Tuning a minibinder against a DUF1971 protein

The target is a DUF1971 domain-containing protein from Alcaligenaceae: MSEKMRDEPSPPSGQSLPNLTDTLPAGIKPYSVSPVFTPDNLPEALKTAHTVKAGTWGLLKVQSGALRYVRDSVPHAEVVLTAGQQVVIEPQVQHHVAFESPGSFQITFCRADA

The starting binder has 71 residues: QSERELYLYMMYLASQVLKQVPKGKKKIAKELKQMMQFYLAYMPGDDKEKIIKEFKKWLKKFLKKIKKAQQ

A model of the two together, with the target as the first chain:
Amino acid sequence: MSEKMRDEPSPPSGQSLPNLTDTLPAGIKPYSVSPVFTPDNLPEALKTAHTVKAGTWGLLKVQSGALRYVRDSVPHAEVVLTAGQQVVIEPQVQHHVAFESPGSFQITFCRADA
Amino acid sequence: QSERELYLYMMYLASQVLKQVPKGKKKIAKELKQMMQFYLAYMPGDDKEKIIKEFKKWLKKFLKKIKKAQQ
């Protein structure tokens, strides 16, 4: 007995509402990267609803532990990310994070080329 | 104009912290630049004072940790 050779889609990351994406739009390129964030150095800007500026995207990648990412704008959504999982931070959309268990993550900031 | 002033002030703050780092200045400068770029990405312009306040708080904790680790 052999199954079809098509890959099954991976289960979605997280167990919360839809409307989060893990892939940047075409043409959006990295220009800087944050420090690695842990519970020890997590800035206040990420703990409360905040936005990145117009024209800037973030790609948040979790390296270890479990991090909750919350889209605070309508439509609301959240996901818990673990190692190797990522989420896109959209320009001007309010969001915040909270560690569900100790770990680390890093944000790559991206924008369209001039 | 005001965003350029913010950038210059944040560069100044980071440089003051770097002066106090005993060793490993190249690695520390990279992390300081990364954190400055983080706050500039989160600078919509409405709350520059809050962003500066948070950056100063982070810098203070960062310097404490570096000095302790280099003890």

The site centres on a hydrophobic patch formed by target Phe37, Pro43, Ala45, Leu46 and Phe109, flanked by Ser32 to Pro35 and by the loop from His50 to Lys53. The binder lays its second helix across it, presenting Met35, Phe38 and Tyr42.

All structures and binding effects here are computed, and would need experiments to confirm them. Each design modifies the best one so far, called the working design.

We begin with K33F/M43A/D47E, in the binder's second helix, the following loop and the third helix. None of the original residues steadily touches the target. Is binding tightened or loosened?

Prediction: Tightened, by the look of it, and this becomes the working design. The new residues make no steady contacts either, so their benefit is unexplained.

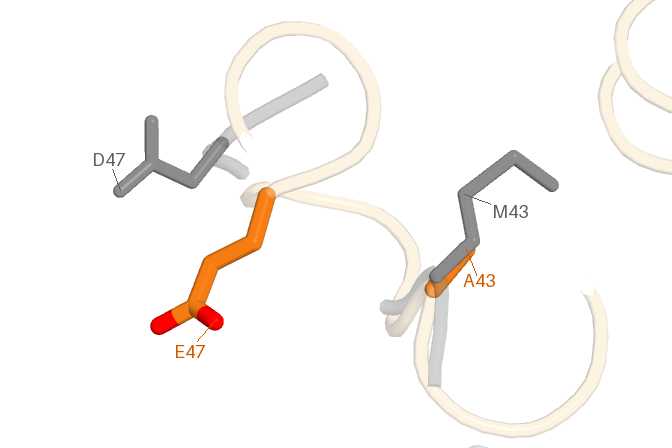
D47E and M43A, with old side chains gray and new ones orange; target residues, blue in close-ups, are too distant to appear. In every panel, a dashed line is a polar contact in that particular model; the description keeps to bonds found in a majority of the models.

In the binder's first helix, Glu3 forms a salt bridge with target Lys53, which binder Leu40 also grazes. Binder Phe38 sits on the hydrophobic patch. Would E3I/F38Y/L40V bind more weakly than the working design, or more strongly?

Prediction: Far more weakly, most likely, with no reliable binding pose. Losing the charge pair or pushing a hydroxyl into nonpolar surroundings could each be responsible.

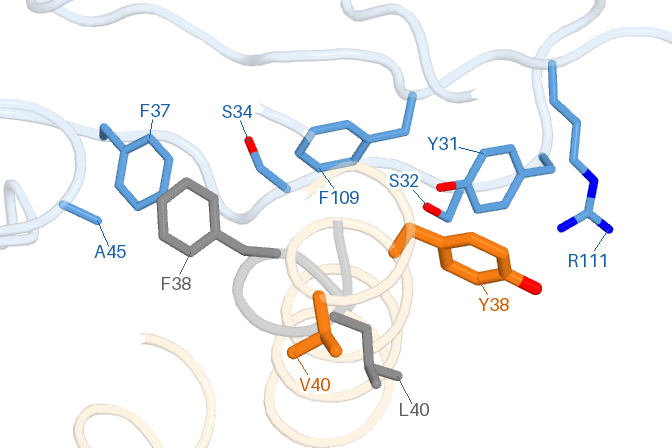
F38Y and L40V overlaid on the earlier pose, near target Phe37, Ala45 and Phe109.

Binder Gln37 rests on target Ser32. In the binder's loop, Ala43 has no steady partner and Pro44 brushes target Thr51 and Lys53. Does Q37F/A43V/P44Y make the association less stable?

Prediction: Yes, much less stable. The binder cannot be placed with confidence, so contacts offer no explanation, though three larger side chains may be hard to accommodate.

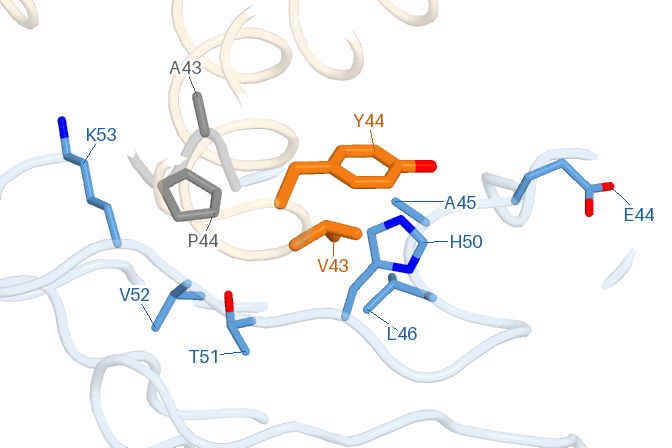
A43V and P44Y overlaid on the earlier pose, near target His50 to Lys53.

E3I/Q34M replaces the binder's partner for target Lys53, along with Gln34, which lies against target Val33, Ser34 and Pro35. Is this likely to hurt the interaction?

Prediction: Yes, badly, and no convincing pose emerges. Both designs containing E3I fare poorly, which casts suspicion on the lost salt bridge, but neither isolates it.

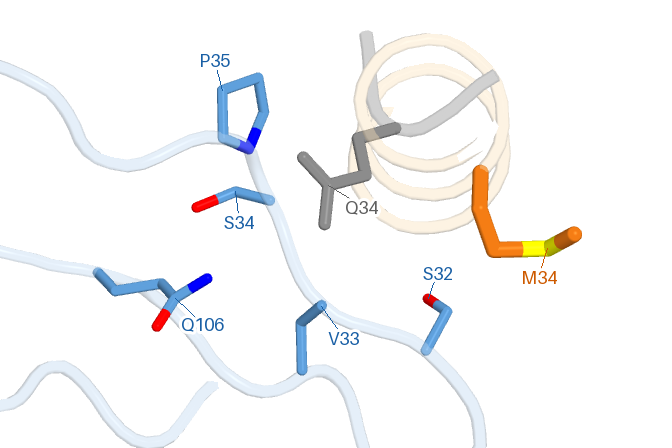
Q34M overlaid on the earlier pose, beside target Val33, Ser34 and Pro35.

Binder Glu31 just reaches target Pro35, while binder Met35 nestles against target Pro35, Phe37 and Pro43. With E31D/M35R, is binding tightened or loosened?

Prediction: Loosened, it seems. Asp31 has no steady contact, Arg35 trades packing for a hydrogen bond to the backbone of target Asn41, and binder Phe38 leaves target Ala45. The polar bond probably cannot repay the lost hydrophobic contact.

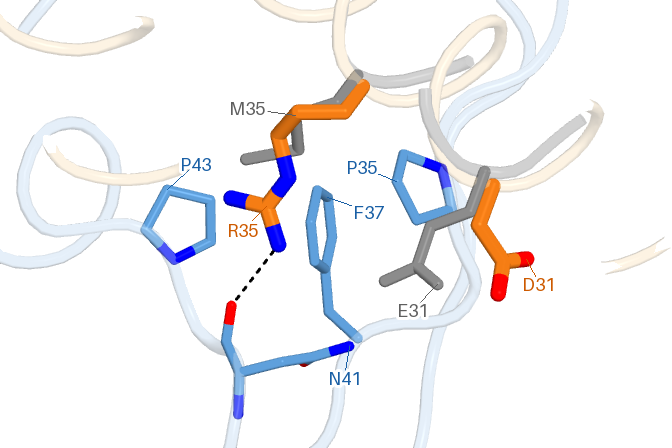
M35R and E31D with target Pro35, Phe37, Asn41 and Pro43.

Binder Tyr42 fits among target Leu46, Phe109 and His50 to Val52, and hydrogen-bonds to target His95. F38Y/Y42L/A43Q replaces it, along with Phe38 on the patch and the unengaged Ala43. Would binding be weaker or stronger?

Prediction: Much weaker, most likely. Leu42 only skims the surface and misses target His95, while Tyr38 loses target Ser34 and Ala45. New backbone bonds, from Gln43 to target Thr51 and Leu40 to target Lys53, apparently cannot make up for poorer aromatic packing.

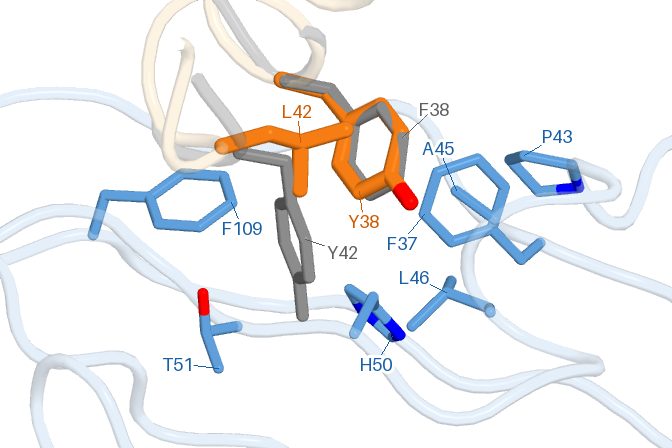
F38Y and Y42L with target Phe37, Leu46, His50 and Phe109.

Binder Ala41 touches target Phe109 and shares a backbone hydrogen bond with target Lys53. Q34V/F38M/A41M enlarges it, and also changes the residues facing target Pro35 and the patch. Does that destabilize the complex?

Prediction: Yes, severely, leaving no dependable pose. Methionine may crowd the spot where the backbones meet, or substitute poorly for a flat ring, but the mutations cannot be judged separately.

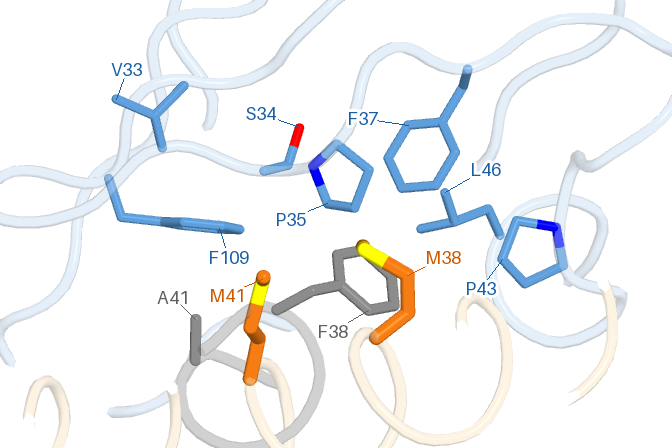
F38M and A41M with target Phe37, Pro43, Leu46 and Phe109.

Binder Gln34 and Gln37 together cover target Ser32 to Pro35. Is Q34S/Q37R likely to hurt the interaction?

Prediction: Yes, it likely does. Ser34 keeps only a light hold on the glutamine's partners, and Arg37 grazes target Tyr31 and Ser32. Looser packing along this edge is a plausible cause.

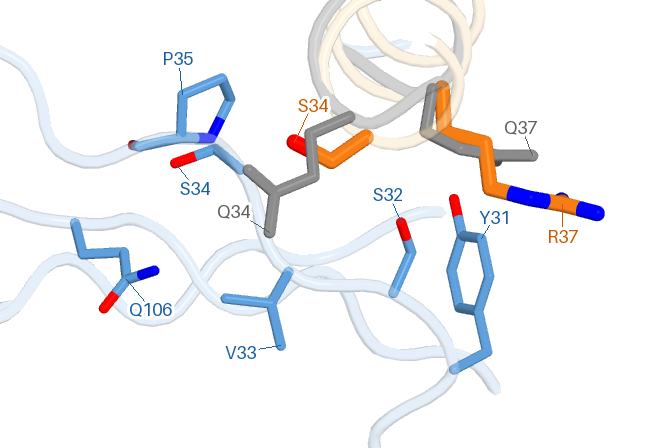
Q34S and Q37R with target Tyr31 to Pro35.

M35S/Q37R/L40E changes binder residues that meet the patch, rest on target Ser32 and brush target Lys53, respectively. Does binding tighten or loosen?

Prediction: It appears to loosen. Arg37 stays on target Ser32, but Ser35 retains only a trace of contact with target Pro35. Glu40 gains a salt bridge to target Lys53 as binder Glu3 loses its own, so the design seemingly gives up packing and merely relocates a charge pair.

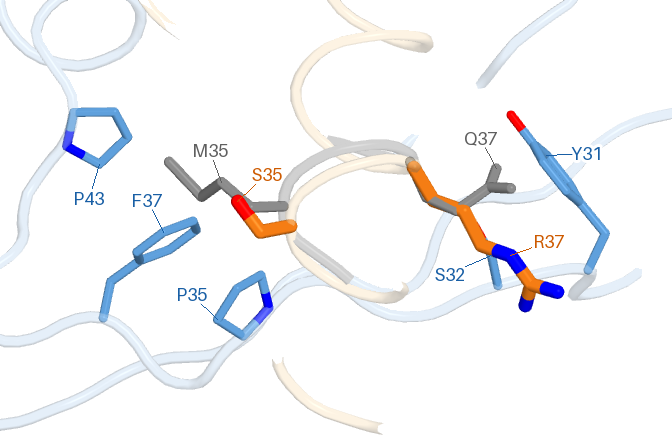
Q37R and M35S with target Ser32, Pro35, Phe37 and Pro43.

Q34T/Q37W puts a short, branched residue and a large ring in place of the glutamines along target Ser32 to Pro35. Would it bind more weakly or more strongly?

Prediction: Far more weakly, most likely. Thr34 keeps target Ser34 and Pro35 but loses Val33, and Tryptophan at 37 hardly reaches target Ser32. The binder's Glu3 salt bridge also disappears. This edge may suit slimmer side chains.

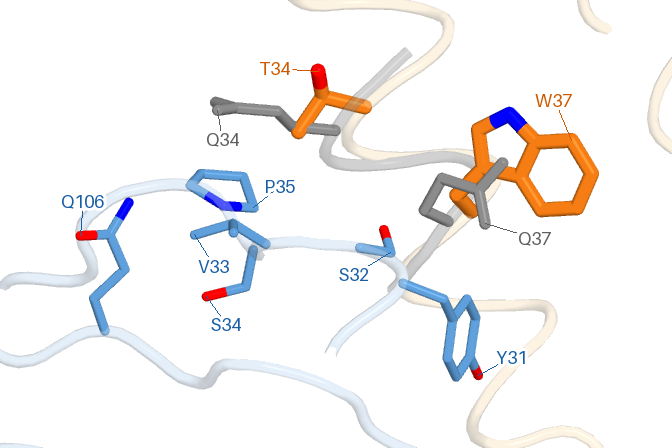
Q34T and Q37W with target Tyr31 to Pro35.

Binder Glu31 makes only glancing contact with target Pro35, as binder Pro44 does with target Thr51 and Lys53. Does E31N/P44N make the association less stable?

Prediction: No, it becomes more stable, and both mutations join the working design. Asn31 still only grazes its partner, but Asn44 hydrogen-bonds to target Thr51 and the Val52 backbone, and lies against Val52 and Lys53. Binder Leu40 gains a backbone bond to target Lys53, and Glu54 in the third helix bonds to the backbone of target Glu44 and Ala45. P44N looks like the main contributor, since asparagine can donate hydrogen bonds and proline cannot, though it is not tested alone.

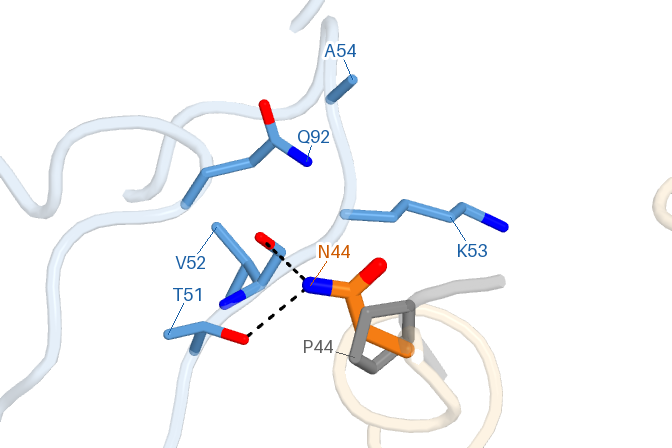
P44N with target Thr51, Val52 and Lys53.

N44Q/E54R lengthens the binder residue bonded to target Thr51 and Val52, and reverses the charge of the one bonded to target Glu44 and Ala45. Is the interaction likely to suffer?

Prediction: Yes, greatly. Gln44 holds target Thr51 but loses Val52, Arg54 has no steady contact, and binder Met35 and Glu47 lose some packing. A likely factor is that arginine's side chain cannot accept hydrogen bonds from backbone amides as glutamate's can.

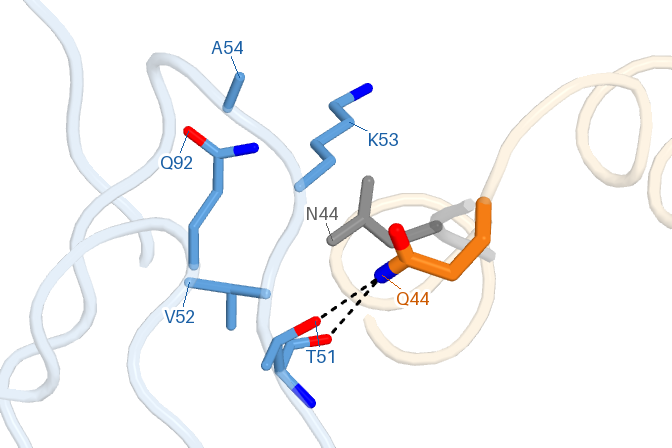
N44Q with target Thr51, Val52 and Lys53.

F38L/A41V/Y42K replaces both binder rings on the hydrophobic patch and the alanine beside target Phe109. Is binding tightened or loosened?

Prediction: Greatly loosened, by the look of it. Val41 keeps its backbone bond, but Leu38 reaches only target Phe37 and Leu46, and Lys42 loses the tyrosine's packing and its bond to target His95. Despite new hydrogen bonds elsewhere, the broad aromatic surfaces seem hard to replace.

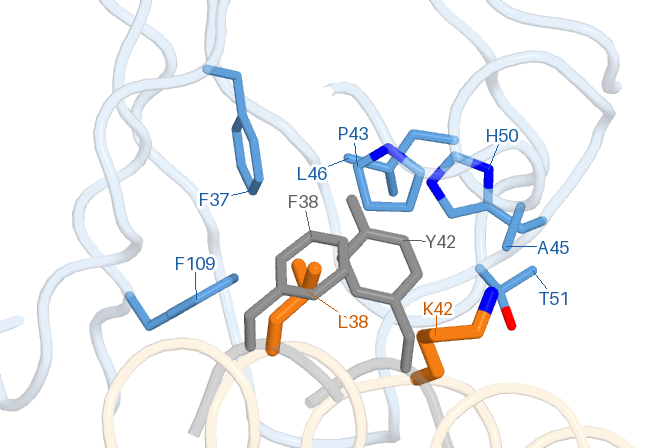
Y42K and F38L with target Phe37, Leu46, His50 and Phe109.

Binder Asn31 brushes target Pro35. In the binder's third helix, Glu47 now leans on target His50, and Ile51 grazes target Ala45 and His50. Would N31E/E47D/I51T bind more weakly or more strongly?

Prediction: More weakly, most likely. Glu31 keeps the faint contact, but Asp47 and Thr51 disengage. Binder Asn44 also loses target Val52, and Leu40 its backbone bond, suggesting that the third helix helps seat the neighbouring loop.

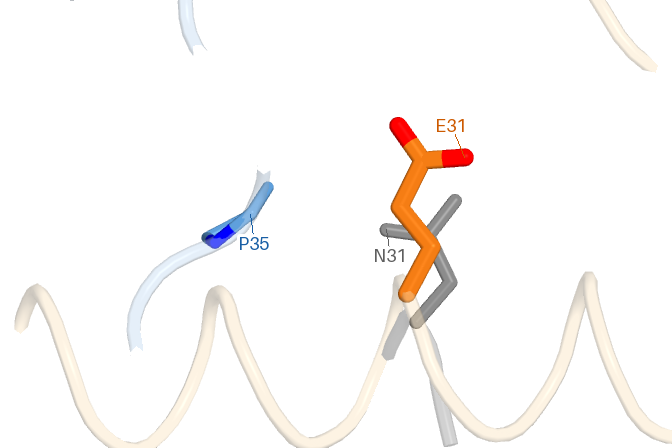
N31E beside target Pro35.

Binder Lys26 has no steady target contact, while Gln37 meets target Ser32 and Asn44 bonds to target Thr51 and Val52. Does K26P/Q37D/N44Q make the association less stable?

Prediction: No, stability is about the same, and the working design stays. Asp37 hydrogen-bonds to target Ser32, and Gln44 keeps the asparagine's hydrogen bonds. Binder Gln34 gains a bond to the backbone of target Val33, while Leu40 loses its bond to target Lys53. With N44Q apparently tolerable, E54R becomes the likelier culprit in their earlier pairing.

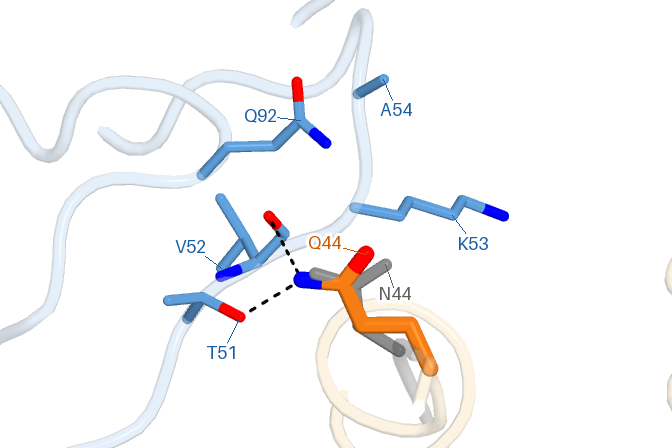
N44Q beside target Thr51 to Ala54.

Q37G/N44P removes the side chain resting on target Ser32 and restores proline opposite target Thr51 and Val52. Is this likely to hurt?

Prediction: Yes, considerably. Neither new residue keeps steady contact, and binder Phe38, Glu47 and Glu54 each lose some of theirs. The loop's missing hydrogen bonds probably matter, and glycine may also weaken the helix.

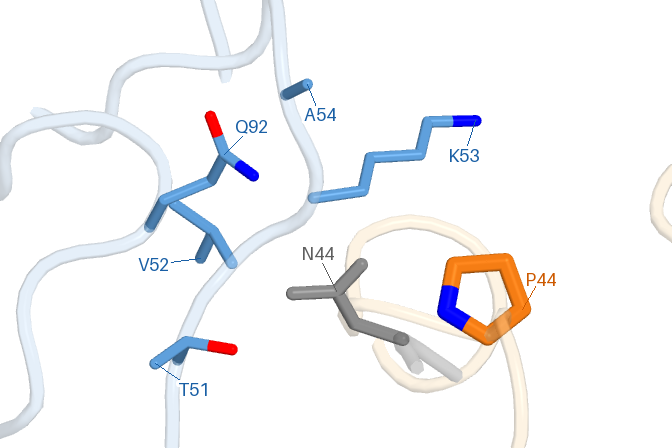
N44P with target Thr51, Val52 and Lys53.

The best design overall carries E31N/K33F/M43A/P44N/D47E and is predicted to bind far better than the start, with a confidently modelled interface: QSERELYLYMMYLASQVLKQVPKGKKKIAKNLFQMMQFYLAYANGDEKEKIIKEFKKWLKKFLKKIKKAQQ

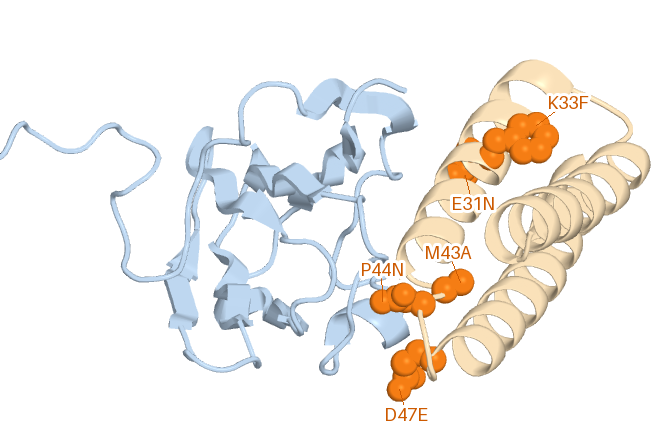
The final complex, with the target pale blue, the binder pale orange and side chains changed from the start as orange spheres.

For this target, the predictions favor a hydrophobic core on the binder's second helix: Met35 and Phe38 on the patch, Tyr42 reaching target His95, and a small Ala41 where the backbones meet. Around it they favor polar binder residues: Gln34 and Gln37 along the edge, an amide at 44 for target Thr51 and Val52, and glutamates at 3, 47 and 54, facing target Lys53, His50 and the Glu44–Ala45 backbone. Aspartate at binder position 37 also seems acceptable.

The predictions discourage replacing either core aromatic, putting a polar or charged residue at binder position 35, a large ring or glycine at 37, proline or tyrosine at 44, or arginine at 54. Because every design changes several residues, these preferences remain inferences.